# Reviewing a minibinder against a bacterial sulfotransferase domain

An isoleucine near the N terminus marks this site on a sulfotransferase domain-containing protein from Gammaproteobacteria. In the starting model, an 88-residue minibinder surrounded it with strand, helix and loop residues. Nothing was measured experimentally; all structures and binding effects are computational predictions.

Target sequence: MGHATLGEITPEYMILPEPGVEKMSNELGRSAKIILISRDPVDRFISAFKLLKVYRGDRYDKERVSEGINEALETMPEWVAQQAALNDYGSAMEKYQKYFDDVLLMSYENMVASPEKTSGILQEFLGLPVDKEKMKDLMGNRVNAIGESGEVPDDLRAVILKAVT

Starting binder: MKKKKKIVVPPDSDDDSVVIVATIDEDDDDGSVRASVDVYPGDDGKELSEEEIKKILSDAVLLLLSIILSIDSFSSAVLFILKIISSS

Structure prediction before any mutation:
């Protein structure tokens, strides 16, 4: 009695080179369902920054998040370029549609703003029931968890936007 | 340094239920993250009905969505792959 992998998620698959996408299709079969989830490029950048080793743990507060972002923009140009590449959903869609029968692009913002519509889209795409109330509960928790937006000031957000678009 | 977390979804019933496990891998050296959801068959050896398979897949989808919403770095540029259990 073995186990089966039902699904995987990782941001890195968004920029997987085409030979890697072909290999994935050979291993999983074309009938696997692919969902790409987009997000605001500045919000995505900030979230990815907070995952980096330098800024994880208890060393930094909100004031140091902005200081760390400014440092990364100046000293980590390759990482910044990778964040920009991760926002190219059009190229990702083209690659995956070549090797998979069913590819869906959804926006994170729409998922949070319209959970009932999102559950309907997912139910149709997957051919599976997707419980609207559970979806509402998941998205409601995220809206409440998205706190004060003042952590990164608007002028720094504009700098980030230019760097990753 | 790599970090690994597991989230276990308990079965609804001990008699016919499978176990669904999410594994979350993080590498804070380069900021990479990955999550996968696996299903383990129950000990009773029963074949799963189409409805039971659909429920397992639906629970896996909800689990993956909860991971996307709980971990900000998964909230964009995320590829979600769903594999049909009955073919394995």
């Amino acid at each position: 009695m073995g186990h089966a992998t039902l699904g995987e998620i990782t941001p890195e698959y968004m920029i997987l080179p085409e030979p890697g996408v072909e290999k994935m299709s050979n291993e999983l079969g074309r009938s696997a369902k692919i969902i790409l989830i987009s997000r605001d490029p500045v919000d995505r950048f900030i979230s990815a920054f907070k995952l980096l080793k330098v800024y994880r743990g208890d060393r930094y507060d909100k004031e140091r998040v902005s200081e760390g972002i400014n440092e990364a923009l100046e000293t980590m140009p390759e990482w910044v370029a990778q964040q920009a590449a991760l926002n190219d959903y059009g190229s990702a869609m083209e690659k995956y549609q070549k090797y998979f029968d069913d590819v869906l692009l959804m926006s994170y913002e729409n998922m949070v703003a319209s959970p009932e519509k999102t559950s309907g889209i997912l139910q149709e795409f997957l051919g599976l029931p997707v419980d609207k109330e559970k979806m509402k509960d998941l998205m409601g928790n995220r809206v409440n968890a998205i706190g004060e937006s003042g952590e990164v000031p608007d002028d720094l957000r504009a700098v980030i936007l230019k760097a990753v678009t | 340094m790599k970090k690994k977390k597991k989230i276990v979804v308990p079965p609804d019933s001990d008699d016919d239920s499978v176990v669904i496990v999410a594994t979350i891998d993080e590498d804070d050296d380069d900021g990479s993250v990955r999550a996968s959801v696996d299903v383990y068959p129950g000990d009773d050896g029963k074949e799963l009905s189409e409805e039971e398979i659909k429920k397992i897949l639906s629970d896996a989808v909800l689990l993956l969505l909860s991971i996307i919403l709980s971990i900000d770095s998964f909230s964009s540029a995320v590829l979600f792959i769903l594999k049909i259990i009955s073919s394995s």

In each round, a script made substitutions in the best design so far, initially the starting binder. They were carried forward only if the prediction improved.

## Round 1: A77M and I81F

Introducing A77M and I81F into the binder's fourth strand decreased its predicted affinity. Ala77 had nestled against target Pro11 and Met14, whereas methionine met Ile9. Phe81 traded a backbone hydrogen bond with target Gly7 for one with Lys33. The added bulk may have displaced the strand.

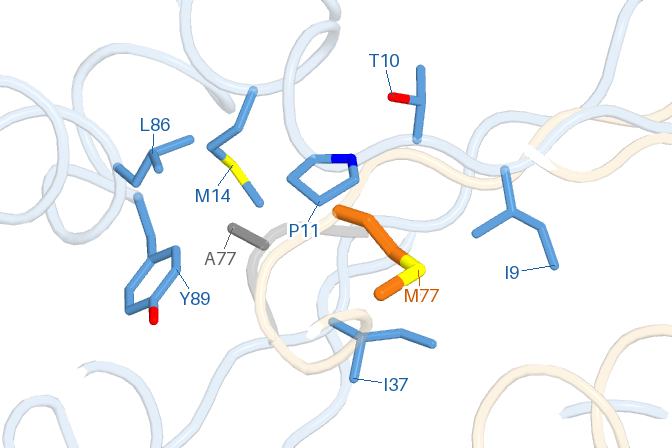
Binder A77M near target Ile9, Pro11 and Met14, with the old side chain gray, the new one orange and target residues blue. Dashes in these pictures mark polar contacts in a single prediction; the text follows the consensus of the predictions, so the two can differ.

## Round 2: G31A, V37P, L64Q and D72E

The binder bearing G31A, V37P, L64Q and D72E was predicted to stick far worse than the best design so far, and could not be placed reliably. In the third strand, Val37 had hydrogen-bonded to the backbone of target Leu6 and Gly7, and proline lacks the amide hydrogen for such pairing. Glutamine also made a hydrophobic helix contact with target Ile9 polar. Either could have contributed.

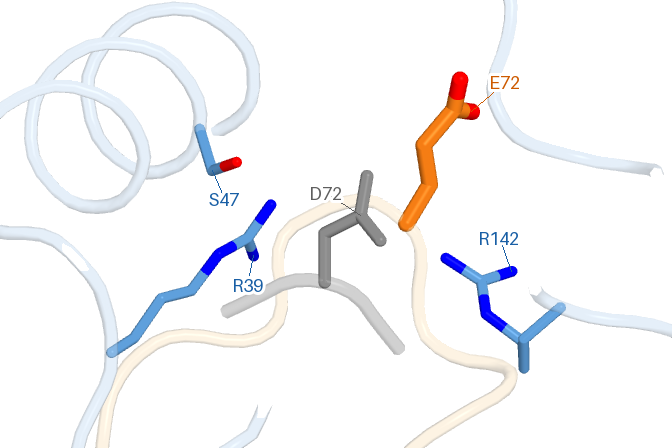
Binder D72E with target Arg39, Ser47 and Arg142.

## Round 3: Y40E and A77S

Y40E and A77S were predicted to preserve affinity. Glu40, in the third strand, touched target His3 as tyrosine had, suggesting that the ring was dispensable. Ser77, nearly as small as alanine, kept the backbone bond to target Ile37.

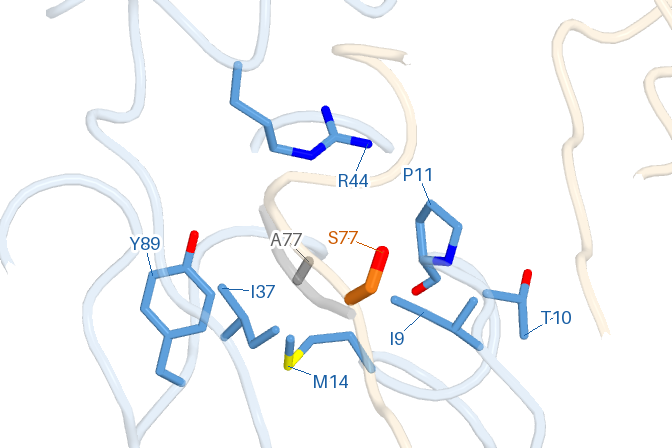
Binder A77S near target Ile9, Pro11 and Ile37.

## Round 4: G31M and S73T

Introducing G31M and S73T left predicted affinity about unchanged. Both original residues had only grazed the target. Met31, in the third strand, reached target Leu52 and Tyr55, and loop residue Thr73 met Leu51, without evident benefit.

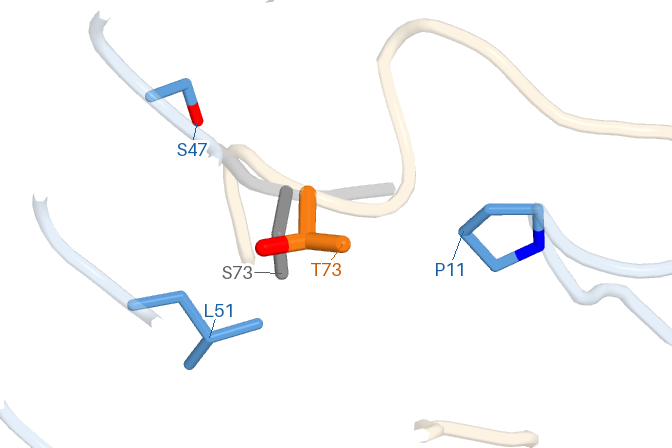
Binder S73T with target Pro11, Ser47 and Leu51.

## Round 5: D28E, D38E, P41I and A77S

With D28E, D38E, P41I and A77S, the binder was expected to stick about as well as before. The longer Glu28 added a salt bridge from its loop to target Arg56, Ile41 bonded to the backbone of target Gly2, and Ser77 to target Tyr89. Glu38 lost a hydrogen bond to target Thr5, so gains and losses may have cancelled.

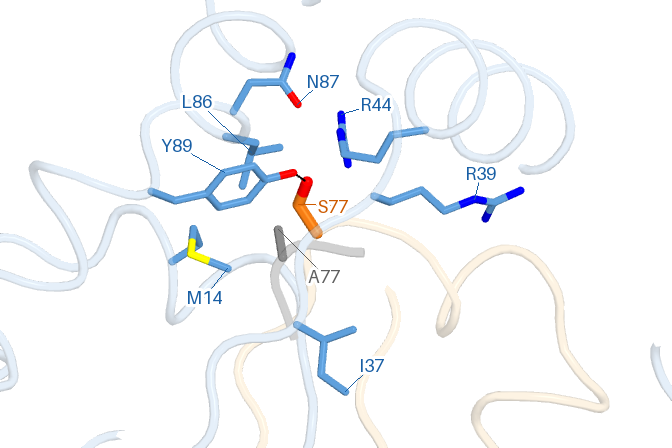
Binder A77S near target Arg44 and Tyr89.

## Round 6: E26K, V33A, K54A and S76D

E26K, V33A, K54A and S76D were predicted to reduce affinity. Loop residue Asp76 turned a hydrogen bond with target Arg44 into a salt bridge. However, Ala33 gave up valine's contacts with target Pro11 and Leu51, and Lys26 put positive charge near target Arg56, which may have outweighed that gain.

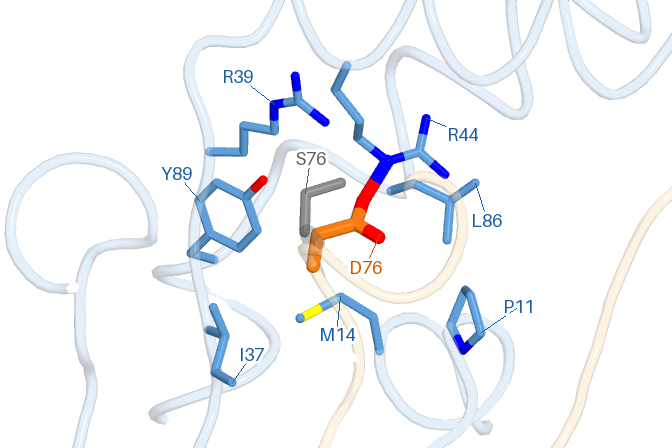
Binder S76D near target Arg39 and Arg44.

## Round 7: I68V and F80V

Introducing I68V and F80V made little difference to predicted affinity. Helix residue Val68 touched target Ile37 and Tyr108 where isoleucine had made scant contact. Val80 left target Ile35 for Tyr13 and Ile34 and paired with the Glu8 backbone, suggesting an adaptable fourth strand.

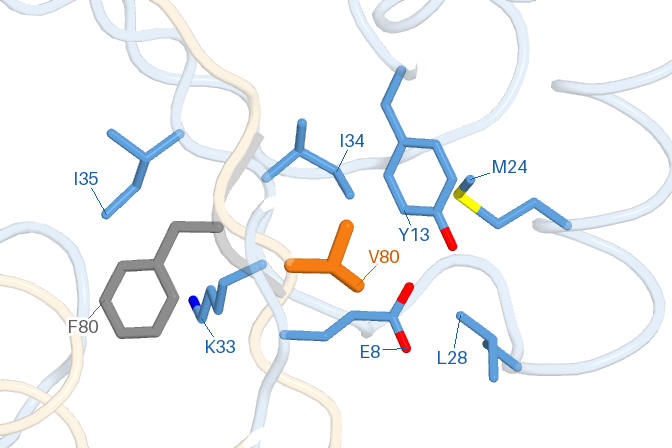
Binder F80V near target Glu8, Tyr13 and Ile34.

## Round 8: E26I, F74Y, V78A and L79Y

The binder bearing E26I, F74Y, V78A and L79Y was predicted to stick worse. Tyr79, in the fourth strand, gained hydrogen bonds to target Glu8, but Tyr74 lost phenylalanine's contacts with target Ile9, Thr10 and Pro11. That loss alone is an uncertain explanation, since several positions changed.

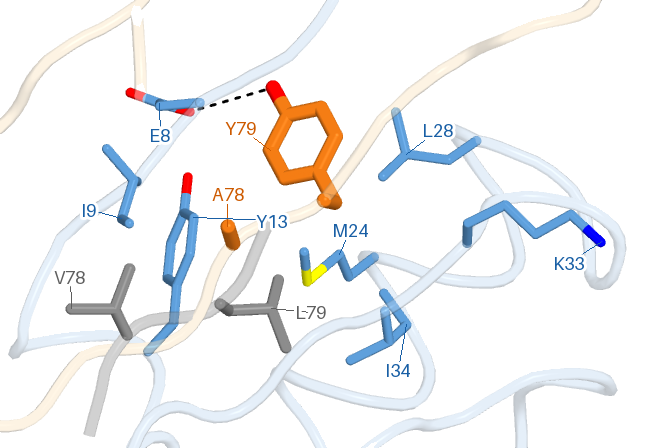
Binder L79Y and V78A near target Glu8, Ile9 and Tyr13, with the old binder overlaid on the new pose.

## Round 9: S32V, K54P, L64N and I67T

S32V, K54P, L64N and I67T were predicted to reduce affinity greatly, and no dependable complex emerged. Proline probably disturbed the helix where Lys54 had met target Leu128, while Asn64 and Thr67 replaced hydrophobic neighbours of target Ile9 with polar ones. As in round 2, a proline and a polar position 64 came together, so their effects were inseparable.

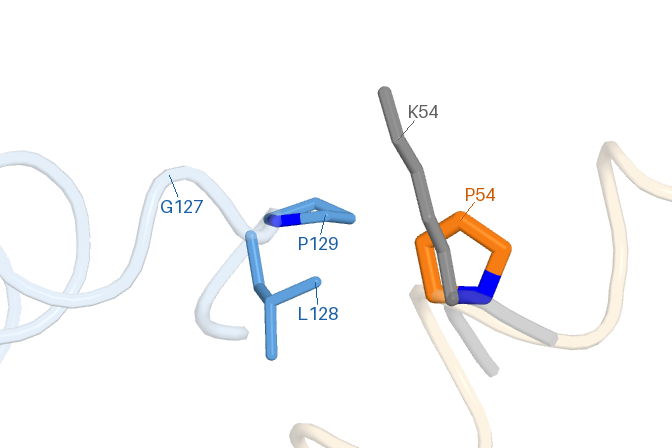
Binder K54P with target Gly127, Leu128 and Pro129.

## Round 10: R34H, L57G, F74K and F80A

Introducing R34H, L57G, F74K and F80A left predicted affinity roughly level. His34 replaced a salt bridge to target Glu8 with a hydrogen bond, and the other substitutions shed hydrophobic contacts, including Phe74's with target Ile9. The contacts do not explain this tolerance, which argues against blaming round 8 simply on losing Phe74.

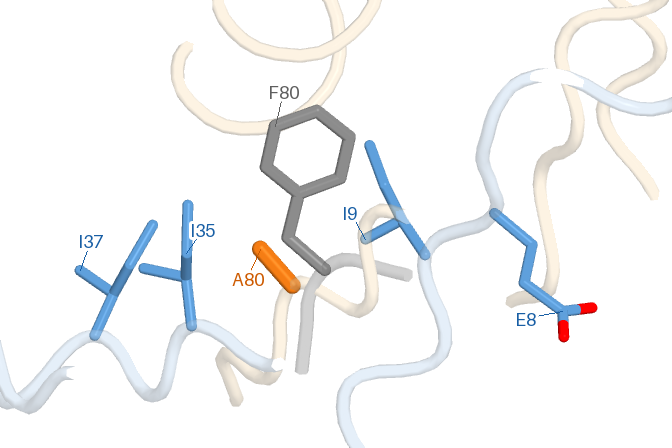
Binder F80A near target Glu8 and Ile35.

## Round 11: A35I and I85M

With A35I and I85M, the binder was expected to stick worse. Ala35 had paired its backbone with target Ile9, and isoleucine lost that pairing, perhaps by crowding the third strand. Loop position 85 had little target contact before and nothing consistent afterwards.

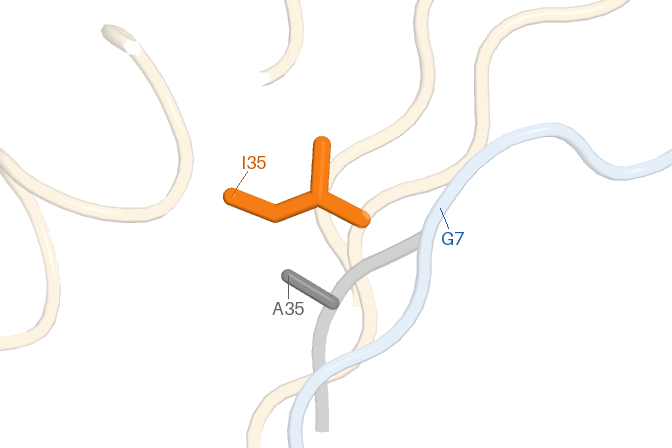
Binder A35I near target Gly7, with the old binder overlaid on the new pose.

## Round 12: D72Y and A77L

D72Y and A77L were predicted to reduce affinity, leaving the starting binder still the best design so far. Uncharged Tyr72 lost the loop's salt bridge to target Arg142, and Leu77 lost the backbone bond to target Ile37. Together with the methionine and serine variants, this suggested limited room at position 77.

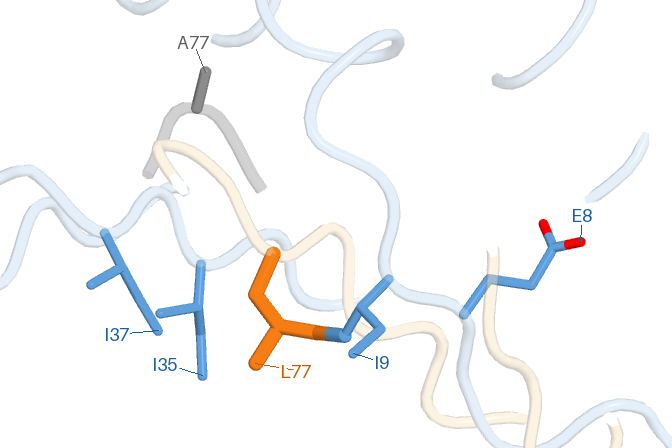
Binder A77L near target Ile9 and Ile37, with the old binder overlaid on the new pose.

## Round 13: D38E and L82P

Introducing D38E and L82P left predicted affinity essentially unchanged. Glu38 again lost the hydrogen bond to target Thr5. Pro82, in the fourth strand, gave up leucine's contact with target Leu6, which apparently contributed little.

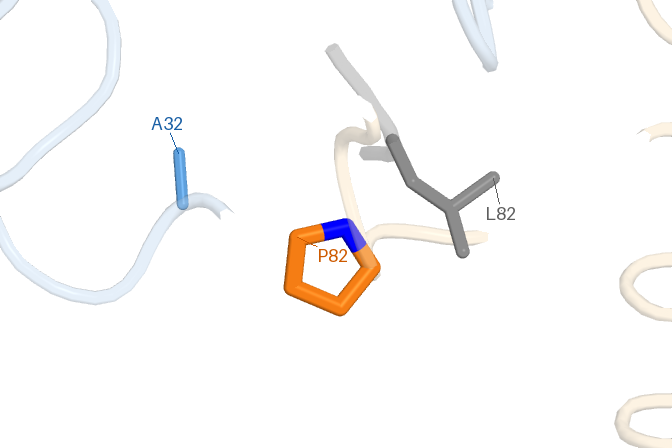
Binder L82P near target Ala32, with the old binder overlaid on the new pose.

## Round 14: L62Y and L82N

The binder bearing L62Y and L82N was predicted to stick better, and became the best design so far. On the helix, Tyr62 kept leucine's contact with target Lys134, added Val130 and hydrogen-bonded to the Asp131 backbone. Asn82 bonded to the backbone of target Thr5 and Leu6. Both offered polar groups to the target's main chain, and either may explain the gain. The fourth strand also sat differently, with Phe80 now reaching target Tyr13, Met24 and Leu28.

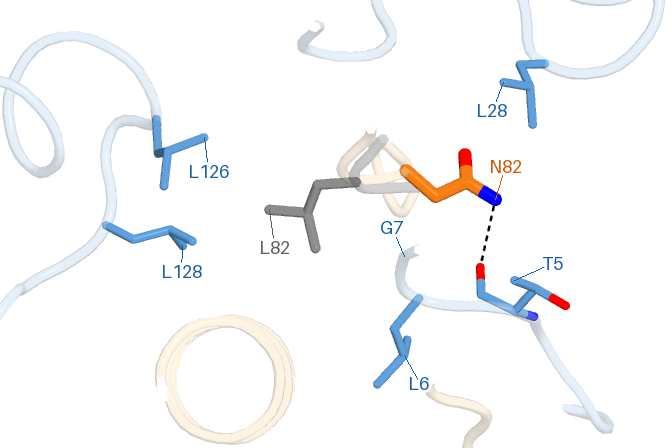
Binder L82N near target Thr5, Leu6 and Gly7.

## Round 15: R34E and V61A

R34E and V61A, compared with this new best, were predicted to reduce affinity. Glu34 put a like charge beside target Glu8 in place of a salt bridge, probably harsher than the histidine tolerated earlier. Ala61 also lost most of the helix's contact with target Leu126.

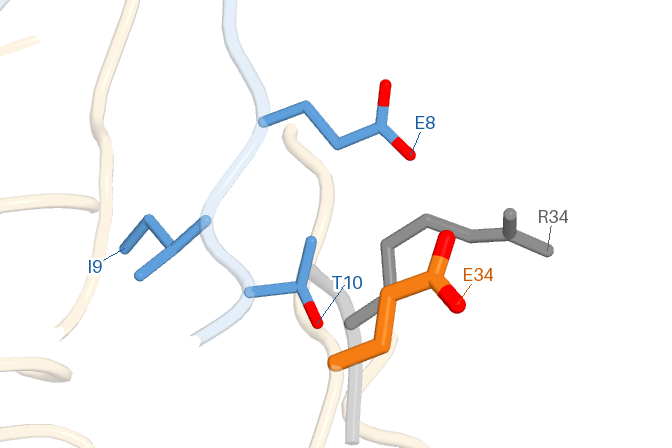
Binder R34E with target Glu8, Ile9 and Thr10.

## Round 16: M1I and V33Q

Introducing M1I and V33Q had little effect on predicted affinity. The binder's first residue stayed clear of the target. Gln33 loosened valine's contacts with target Thr10 and Pro11, so these appeared nonessential.

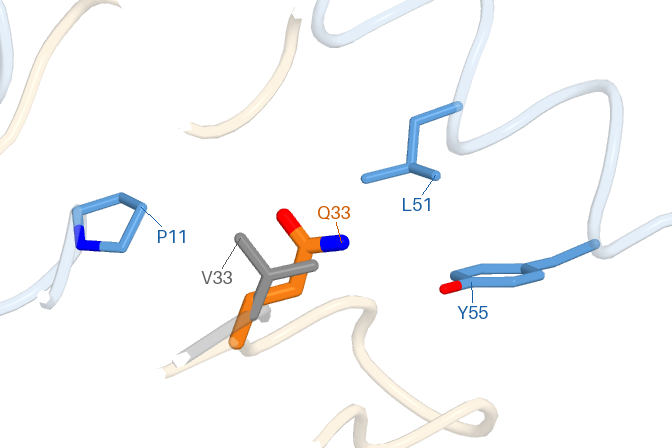
Binder V33Q with target Pro11, Leu51 and Tyr55.

## Round 17: D29F, Y40H, L79V and F80T

With D29F, Y40H, L79V and F80T, the binder was expected to stick far worse. Phe29 stayed off the target, His40 still met target His3, and Val79 kept its backbone pairing. Thr80 lost phenylalanine's broad contact with target Tyr13, Met24 and Leu28. Valine and alanine had been tolerated at position 80 in the starting binder, so the ring may have mattered only once the strand had shifted.

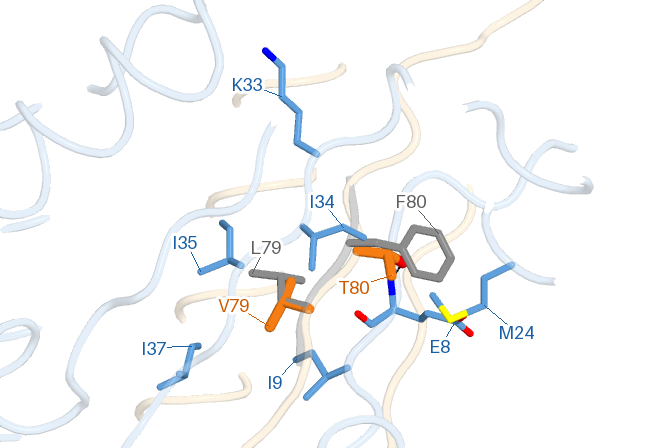
Binder F80T and L79V near target Glu8, Met24 and Ile35.

## Round 18: D28E, V33I, S58T and K83F

D28E, V33I, S58T and K83F were predicted to enhance affinity and were carried forward. Lys83 had touched target Ser31 from its loop, whereas phenylalanine lay against Lys33, Leu126 and Leu128, a largely hydrophobic surface suited to a ring. Ile33 added target Leu51 and Glu28 reached target Lys53, while Thr58 lost a hydrogen bond to the target's Pro129 backbone. Greater hydrophobic coverage plausibly helped, though no substitution was isolated.

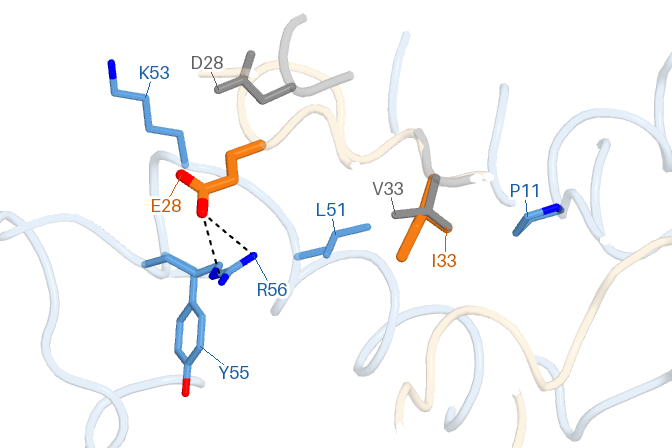
Binder V33I and D28E near target Pro11, Leu51 and Lys53.

## What the predictions favor

The best design overall came from round 18 and carried D28E, V33I, S58T, L62Y, L82N and K83F. Its modelled interface was confident, and its predicted binding far better than the starting binder's.

Final binder: MKKKKKIVVPPDSDDDSVVIVATIDEDEDDGSIRASVDVYPGDDGKELSEEEIKKILTDAVYLLLSIILSIDSFSSAVLFINFIISSS

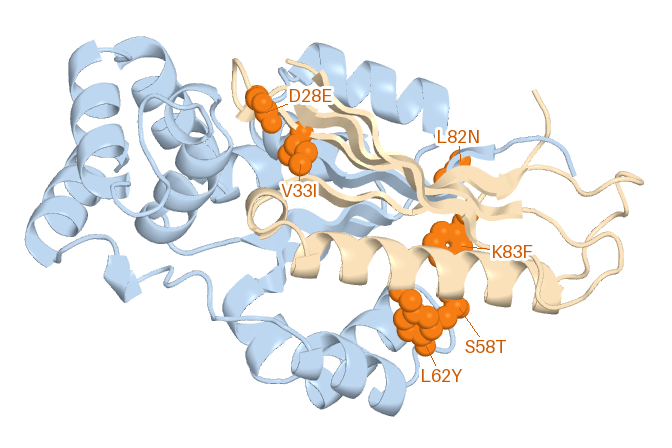
The final complex, with the target pale blue, the binder pale orange and side chains changed from the start as orange spheres.

The predictions favored backbone pairing on both sides of the target's N-terminal strand, through binder Ala35, Val37 and Val39 and through Val78, Phe80 and Asn82. They favored hydrophobic side chains at 61, 64 and 83, against target Leu126, Gly7 and Leu128, and a ring at 80 over target Met24 and Leu28. Tyr62 and Asn82 together supplied useful hydrogen bonds to the target's backbone. Charges were best kept complementary, with binder Arg34 facing target Glu8 and binder Asp72 facing target Arg39 and Arg142.

Although these lessons came from combined substitutions, the predictions argued for avoiding bulk at binder positions 35 and 77, an acid at 34, polar residues at 64, and proline within the helix or mid-strand at 37.